# Reading a minibinder interface, step by step

The target is a flavoprotein domain-containing protein from Actinomycetes, possibly a single domain of it: MSQKVIGLVASAVGGLDALHDGLVAPLVARGCRVAVTLTPTAGAWLEDIGDTARIAATTGLPVRTSPRLPREQSPHPPIDLYIGAPLSANSTAKLALGIADNQALTVLCENIATTPMIIFPRVNAAHARQPAWDEHLRRLYRSPIHLIWGEDVWPLAEPRTAGPNRVLPWSSIIDTAARILAI

The starting design is a 73-residue minibinder: MNYLYENDDYEYAFAVWPDAGDPGKVFVSRARLPRGASTQAVKILSLYLDKADVDALGDDAEAMRELYEKAAQ

Folding the sequences together gives this model.
Amino acid sequence: MSQKVIGLVASAVGGLDALHDGLVAPLVARGCRVAVTLTPTAGAWLEDIGDTARIAATTGLPVRTSPRLPREQSPHPPIDLYIGAPLSANSTAKLALGIADNQALTVLCENIATTPMIIFPRVNAAHARQPAWDEHLRRLYRSPIHLIWGEDVWPLAEPRTAGPNRVLPWSSIIDTAARILAI
Amino acid sequence: MNYLYENDDYEYAFAVWPDAGDPGKVFVSRARLPRGASTQAVKILSLYLDKADVDALGDDAEAMRELYEKAAQ
């Protein structure tokens, strides 16, 4: 029985510091391989707290923050499910518009039409008031993805009112992944 | 695979994926948004459905909504 492989993409927003314990480790504990790709800023944040090494140790796979050199082979195995979580407002907009200007966005944009994909945008109420936001979200939920979103999952908070430790909906993401992969 | 449907009250999008563990099933995610509402009001729910039932729909999005809603009860 072949083991399922999750391609996890994350960007730099509040809650990223819980990525290992909240998402990576639980998915590995369910028997998945987890191949992590970070935006450059997310890579810098997690490196600062030592979590890129911790993720690599838990997954047994290298953490990616940049495109490979032209002569390199991909260090990640083929992927059964992509998860983009958490996505910043910036990364969410880029995905909605098809802008693939870093490795994390390249991974998502190349695979959104052909591989199962879960997306969680982590934004606040001020981001959601930006005039293009609803257009970007409509493009995404009309896309062939499972969007983790809405008042039941991520009620929007005003900036500086929810505190830095607001818990991301890891259980919703994990439960959805488990259902898609039948694990 | 994707179905888009709307009526006077709601917009719907259905995403359909094969079930990795049971080839006779598919995983179906429904996004439902009241017409004219902010995307904050979207409700998303997922169910397993019989693959044969979904395949029989072809591209009929209204029938997809009806199949989904029956199964959700």

Below, residues numbered above 100 belong to the target, and the rest to the binder. The site includes a helical stretch carrying D134, R138, Y141 and R142, a strand with H146 and L147, a loop around E151, and another helical patch at R179 and I180. The binder meets it with four strands and their loops.

All structures and outcomes here are computed rather than measured, with each effect judged by comparing predicted interfaces. Every step mutates the current lead, the best design so far, and is compared with it.

## 1. What does P to H at position 18 do?

Result: The mutation is predicted to be neutral, and the starting design remains the current lead.

P18, in strand 2, has no consistent target contact, and histidine only grazes P116. Elsewhere, E11 gains a salt bridge to R142, while A20 loses L181 and S29 loses H146. These changes may offset one another.

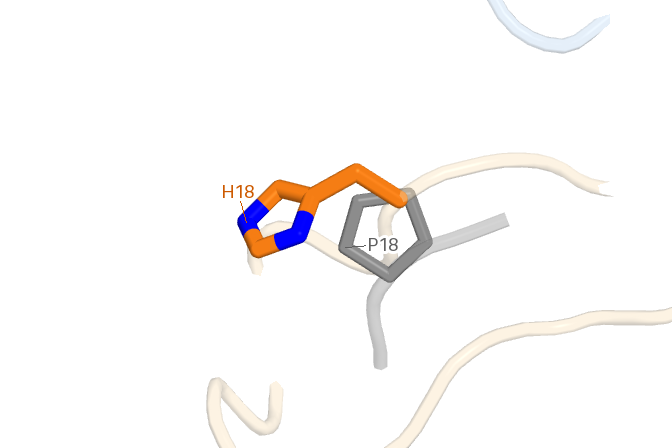
P to H at position 18, with the old side chain gray and the new one orange; target residues, blue in close-ups, are too distant to appear here. Dashes in these pictures mark polar contacts in a single prediction; a bond that most other predictions lack is treated as absent in the text.

## 2. What about E to K at position 11, Q to E at 40 and Y to S at 48?

Result: Predicted binding is far weaker, and the mutations are dropped.

In the lead, E11 forms a salt bridge with R138, Q40 lies against E151, and Y48 hydrogen-bonds to the R179 backbone. The variant cannot be placed reliably. Lysine near R138 and glutamate near E151 could both meet charge repulsion, and serine may fall short of R179, but these effects are not separated.

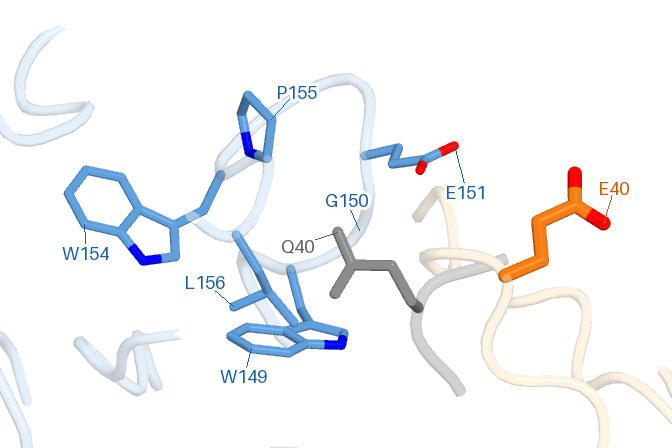
Q to E at position 40, overlaid on the earlier pose, near target E151, W154 and L156.

## 3. How do N to S at position 2, L to K at 4 and S to L at 29 fare?

Result: The variant ranks far worse and is set aside.

Beforehand, N2 and L4 in strand 1 both engage R142, while S29 in strand 3 hydrogen-bonds to H146. No dependable pose emerges afterward. Lysine may repel R142, and leucine lacks serine's hydroxyl, though any of the mutations could contribute.

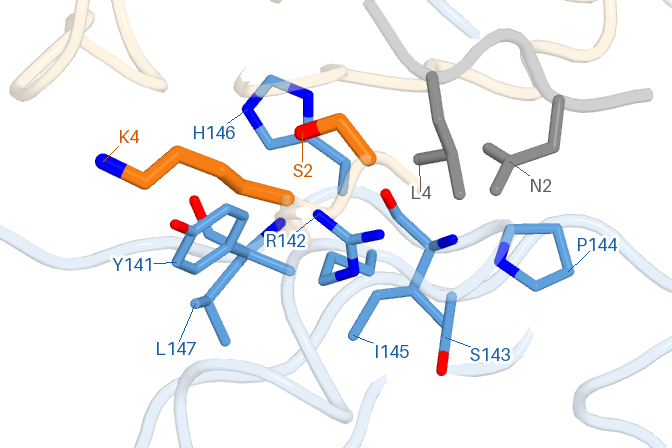
N to S at position 2 and L to K at 4, overlaid on the earlier pose, near target Y141, R142 and P144.

## 4. What follows from I to T at position 44?

Result: Predicted affinity is much higher, and this variant becomes the current lead.

I44, in strand 4, rests against L147. Threonine instead lies against H146 and hydrogen-bonds to the L147 backbone, while W17 gains contact with I180. Threonine keeps isoleucine's strand-friendly branching but adds a hydroxyl, which plausibly suits a target strand with a backbone group available for bonding.

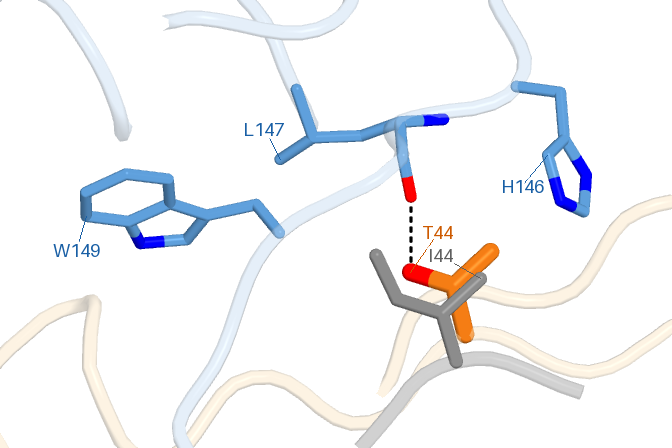
I to T at position 44, with target H146, L147 and W149.

## 5. Does D to E at position 19 matter?

Result: Predicted binding is essentially unchanged, so the lead keeps D19.

This loop aspartate only brushes A182. The longer glutamate also reaches R179, but both contacts are marginal, which probably explains why the extra length makes little difference.

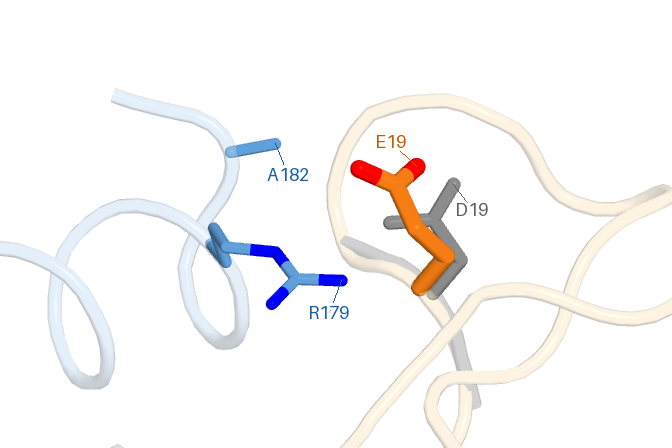
D to E at position 19, with target R179 and A182.

## 6. What about N to Q at position 2, D to W at 19 and Q to R at 40?

Result: The combination is computed to be favorable, and all three mutations join T44 in the current lead.

Q2 preserves asparagine's contacts with the R142 backbone and P144. W19 now lies against I180 and A182 and hydrogen-bonds to the R179 backbone. R40 gives up glutamine's hydrogen bonds to the target loop's backbone for a salt bridge with E151, while still touching L156. Added nonpolar contact and charge pairing are both plausible causes, but neither is isolated.

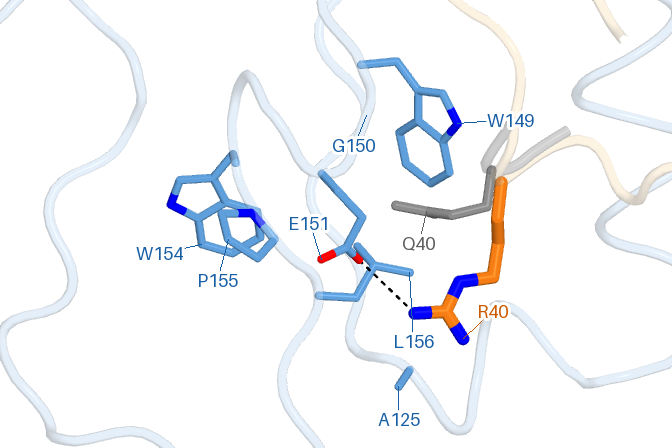
Q to R at position 40, with target residues including E151, W154 and L156.

## 7. How do A to L at position 13, L to R at 33 and Y to L at 48 fare?

Result: Together they are predicted to be strongly deleterious, and the lead stands.

A13 and L33 both sit against Y141 in the lead, and Y48 bonds to the R179 backbone. The variant's placement is uncertain, so explanations are tentative: L13 may crowd Y141, R33 brings positive charge toward an arginine-bearing helix, and L48 has no hydroxyl to offer.

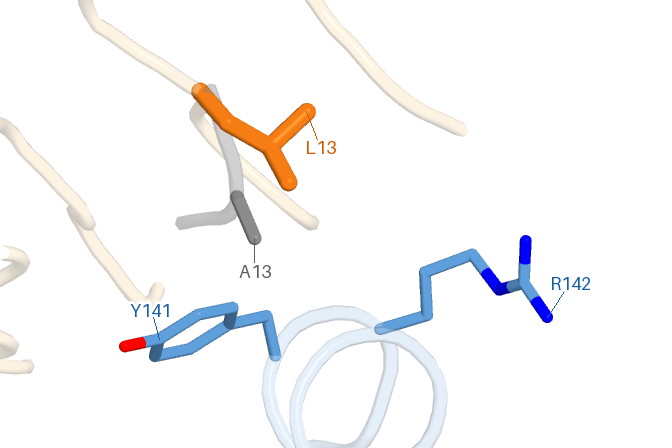
A to L at position 13, with target Y141 and R142.

## 8. What does F to Q at position 27 do?

Result: Predicted affinity is far lower, so F27 stays.

From strand 3, the phenylalanine ring leans on R179 and I180. With glutamine, the prediction settles on no trustworthy arrangement. As this is the only mutation, it suggests that nonpolar cover for I180 and the hydrocarbon stem of R179 is important.

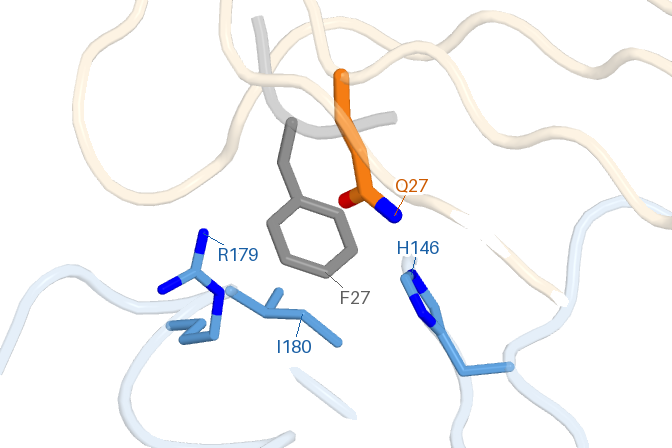
F to Q at position 27, with target H146, R179 and I180.

## 9. What follows from L to V at position 33?

Result: The design ranks about the same, and L33 is retained.

Both side chains reach Y141 from strand 3. Elsewhere, T44 gains contact with L147 and T39 loses contact with R138. A smaller hydrophobic residue seems sufficient beside this ring.

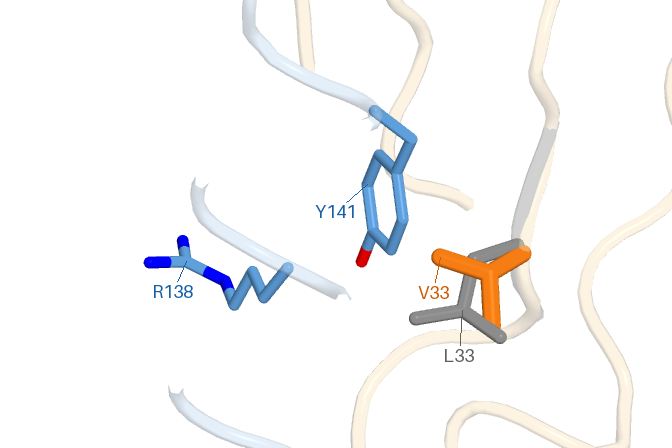
L to V at position 33, with target R138 and Y141.

## 10. What about E to A at position 11, A to F at 13 and S to A at 29?

Result: This set is computed to be highly unfavorable and is discarded.

A11 loses glutamate's salt bridge to R138 and hydrogen bond to Y141. A29 loses the bond to H146 and merely skims I145. F13 touches Y141 and R142, and S46 picks up a bond to H146, but L4 leaves R142. The lost polar contacts may outweigh the gains, or phenylalanine's bulk may itself be costly.

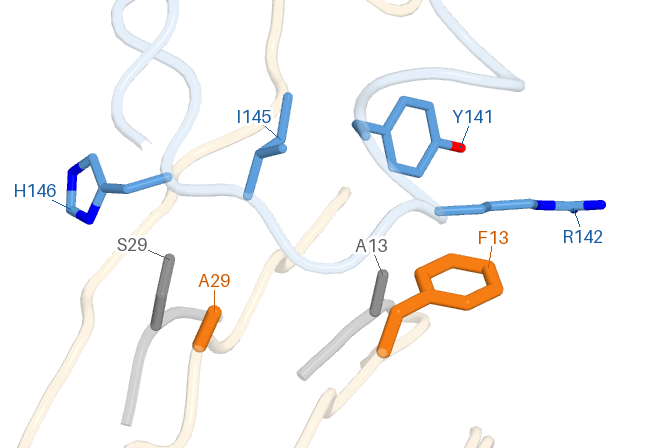
A to F at position 13 and S to A at 29, with target Y141, R142, I145 and H146.

## 11. Does A to P at position 13 matter?

Result: With proline, predicted binding is much weaker, and the lead keeps alanine.

Position 13 no longer meets Y141. The losses spread: Q2 leaves P144, W17 leaves H146, and T39 loses its backbone hydrogen bond to D134. Proline lacks a backbone NH and fits poorly within sheets, so it may distort strand 2 and its surroundings.

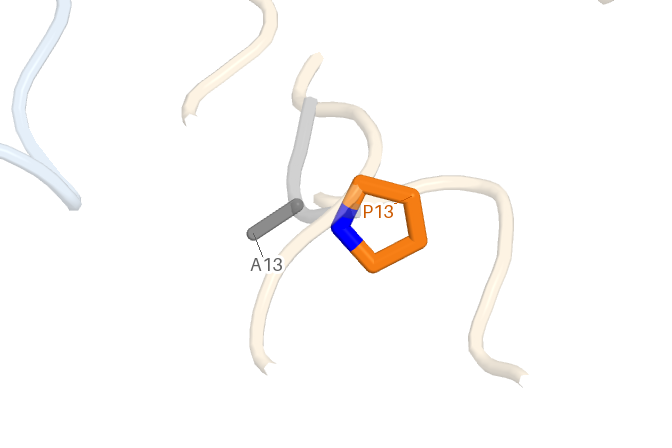
A to P at position 13, with the old binder overlaid on the new pose and no target residue near enough to draw.

## 12. What does Y to D at position 48 do?

Result: The mutation is predicted to be deleterious and is not kept.

Y48 extends from strand 4 to hydrogen-bond with the R179 backbone, whereas aspartate makes no lasting contact. An acid might look like a natural partner for arginine, but this one is probably too short to reach.

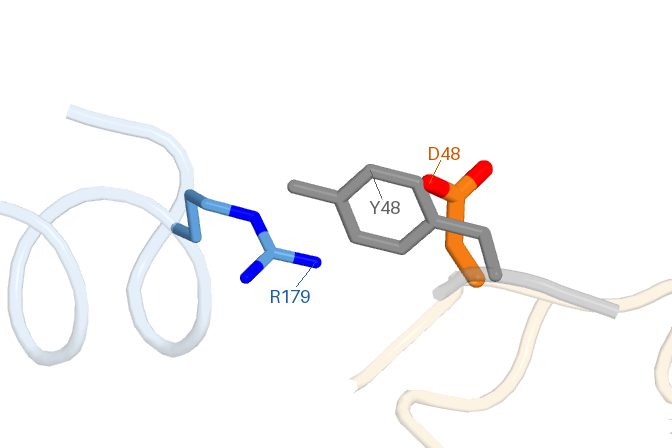
Y to D at position 48, with target R179.

## 13. How do E to D at position 11, S to L at 38 and Y to I at 48 fare?

Result: The variant ranks far worse, leaving the lead unchanged.

D11 pairs with R142 in place of glutamate's partners, R138 and Y141. I48 loses the hydrogen bond to R179. S38 scarcely reaches D134, whereas L38 settles against L137 and Y141, and nearby P34 and G36 gain backbone bonds to R138. However, T39 loses its hydrogen bonds to D134, and A13 leaves Y141. The new contacts apparently fail to replace the old ones.

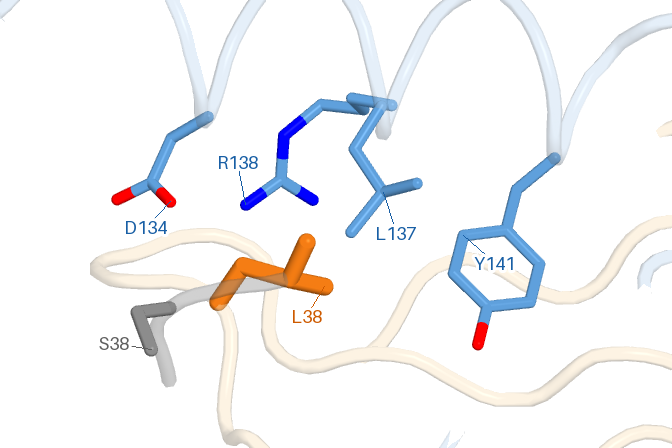
S to L at position 38, with target D134, L137, R138 and Y141.

## 14. What about E to A at position 11, S to A at 29 and A to L at 31?

Result: Predicted affinity is much lower, and none is carried forward.

No reliable pose is found. The alanines remove the side-chain groups that bond to R138, Y141 and H146, while leucine adds bulk where A31 meets Y141. Step 10 shares both alanines, which casts suspicion on them, but each variant also enlarges a residue beside Y141.

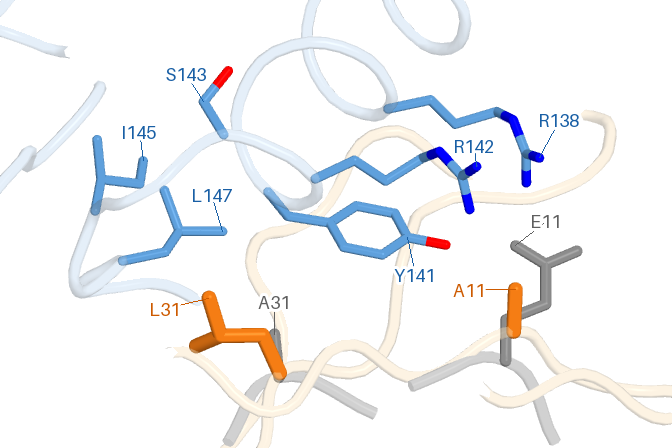
E to A at position 11 and A to L at 31, overlaid on the earlier pose, near target R138, Y141 and R142.

## 15. What follows from S to Y at position 29?

Result: Tyrosine is computed to be strongly unfavorable, so serine stays.

Y29 gives up serine's hydrogen bond to H146, lies against I145 and H146, and bonds to the L147 backbone. Meanwhile T44 loses its hold on H146 and L147, and the binder loop at 37 to 39 rearranges its hydrogen bonds. The large ring seems to displace T44, undoing the contacts gained in step 4.

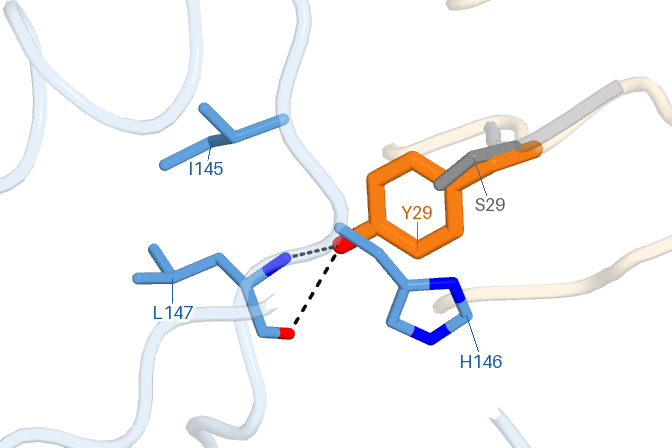
S to Y at position 29, with target I145, H146 and L147.

## 16. How do W to H at position 17, L to E at 33 and R to Y at 40 fare?

Result: Predicted binding is far weaker, and the lead holds.

W17 in strand 2 spans P116, I145, H146 and I180, while histidine meets only P144. E33 replaces nonpolar contact with a hydrogen bond to Y141. Y40 loses the salt bridge but makes extensive contact with the E151 loop. The binder shifts, and E11 loses R138 and Y141. Losing tryptophan's broad surface may contribute, though it is not tested alone.

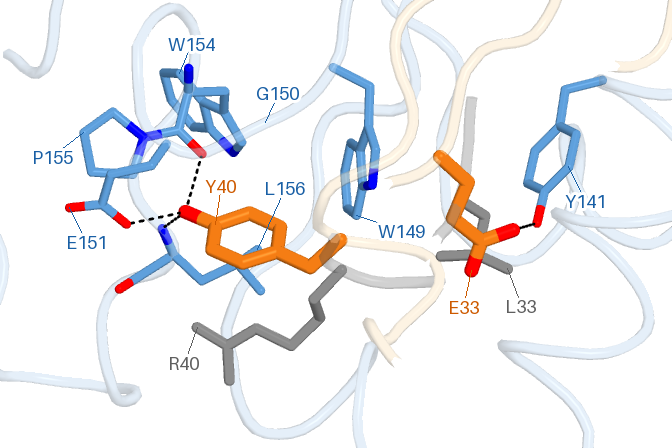
R to Y at position 40 and L to E at 33, with target residues including Y141, W149, E151 and L156.

## 17. What about E to D at position 11, W to F at 17 and R to I at 40?

Result: The design ranks far worse and is not adopted.

The binder takes a different pose. D11 has no stable partner, F17 moves from tryptophan's patch to R142 and S143, and I40 only grazes Y141, with the E151 salt bridge gone. Altering several separate anchors at once may leave too little to hold the original orientation.

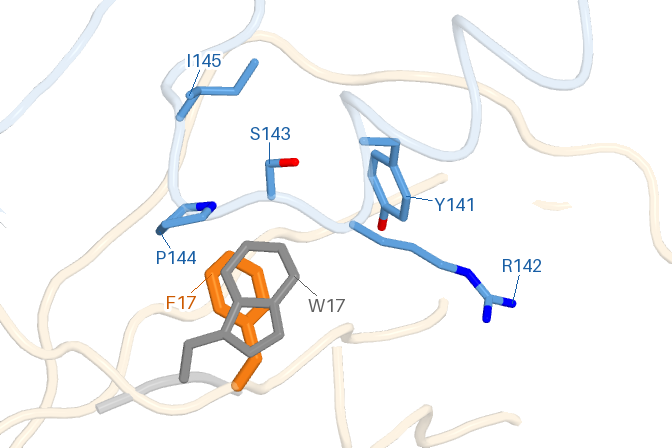
W to F at position 17, with the old binder overlaid on the new pose, near target R142, S143 and P144.

## The final design

The best design is the lead from step 6: MQYLYENDDYEYAFAVWPWAGDPGKVFVSRARLPRGASTRAVKTLSLYLDKADVDALGDDAEAMRELYEKAAQ

It carries N to Q at position 2, D to W at 19, Q to R at 40 and I to T at 44. It ranks far better than the start, and its interface is predicted with confidence.

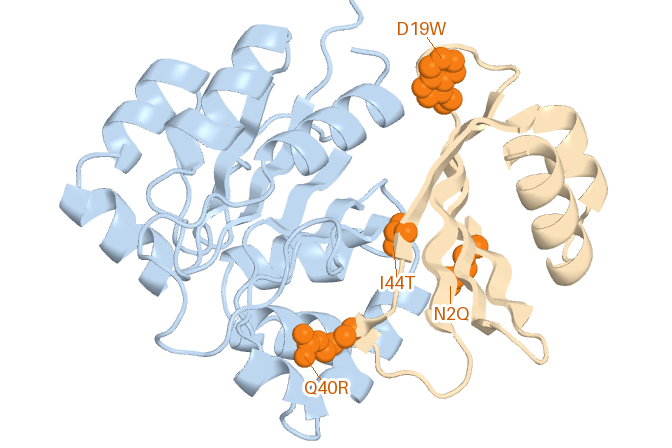
The final complex, with the target pale blue, the binder pale orange and side chains that differ from the start as orange spheres.

## What this target wants from a binder

Along the target's H146 and L147 strand, the predictions favor small hydroxyl-bearing side chains: threonine at binder position 44, with serine at 29 leaving it room. Around R179 and I180 they favor aromatics. Single mutations support F27 and Y48, while the evidence for W17 and W19 comes from combinations.

Beside target Y141, the preferred design keeps alanines at 13 and 31 and a hydrophobic residue at 33, where leucine and valine rank alike. It also pairs charges, E11 with R138 and R40 with E151, although neither pairing is tested alone.

The predictions argue against proline at 13, glutamine at 27, tyrosine at 29 and aspartate at 48, and more tentatively against bulk at 13 or 31 and shorter side chains at 11 or 17. Overall, they favor added contacts that leave these anchors in place.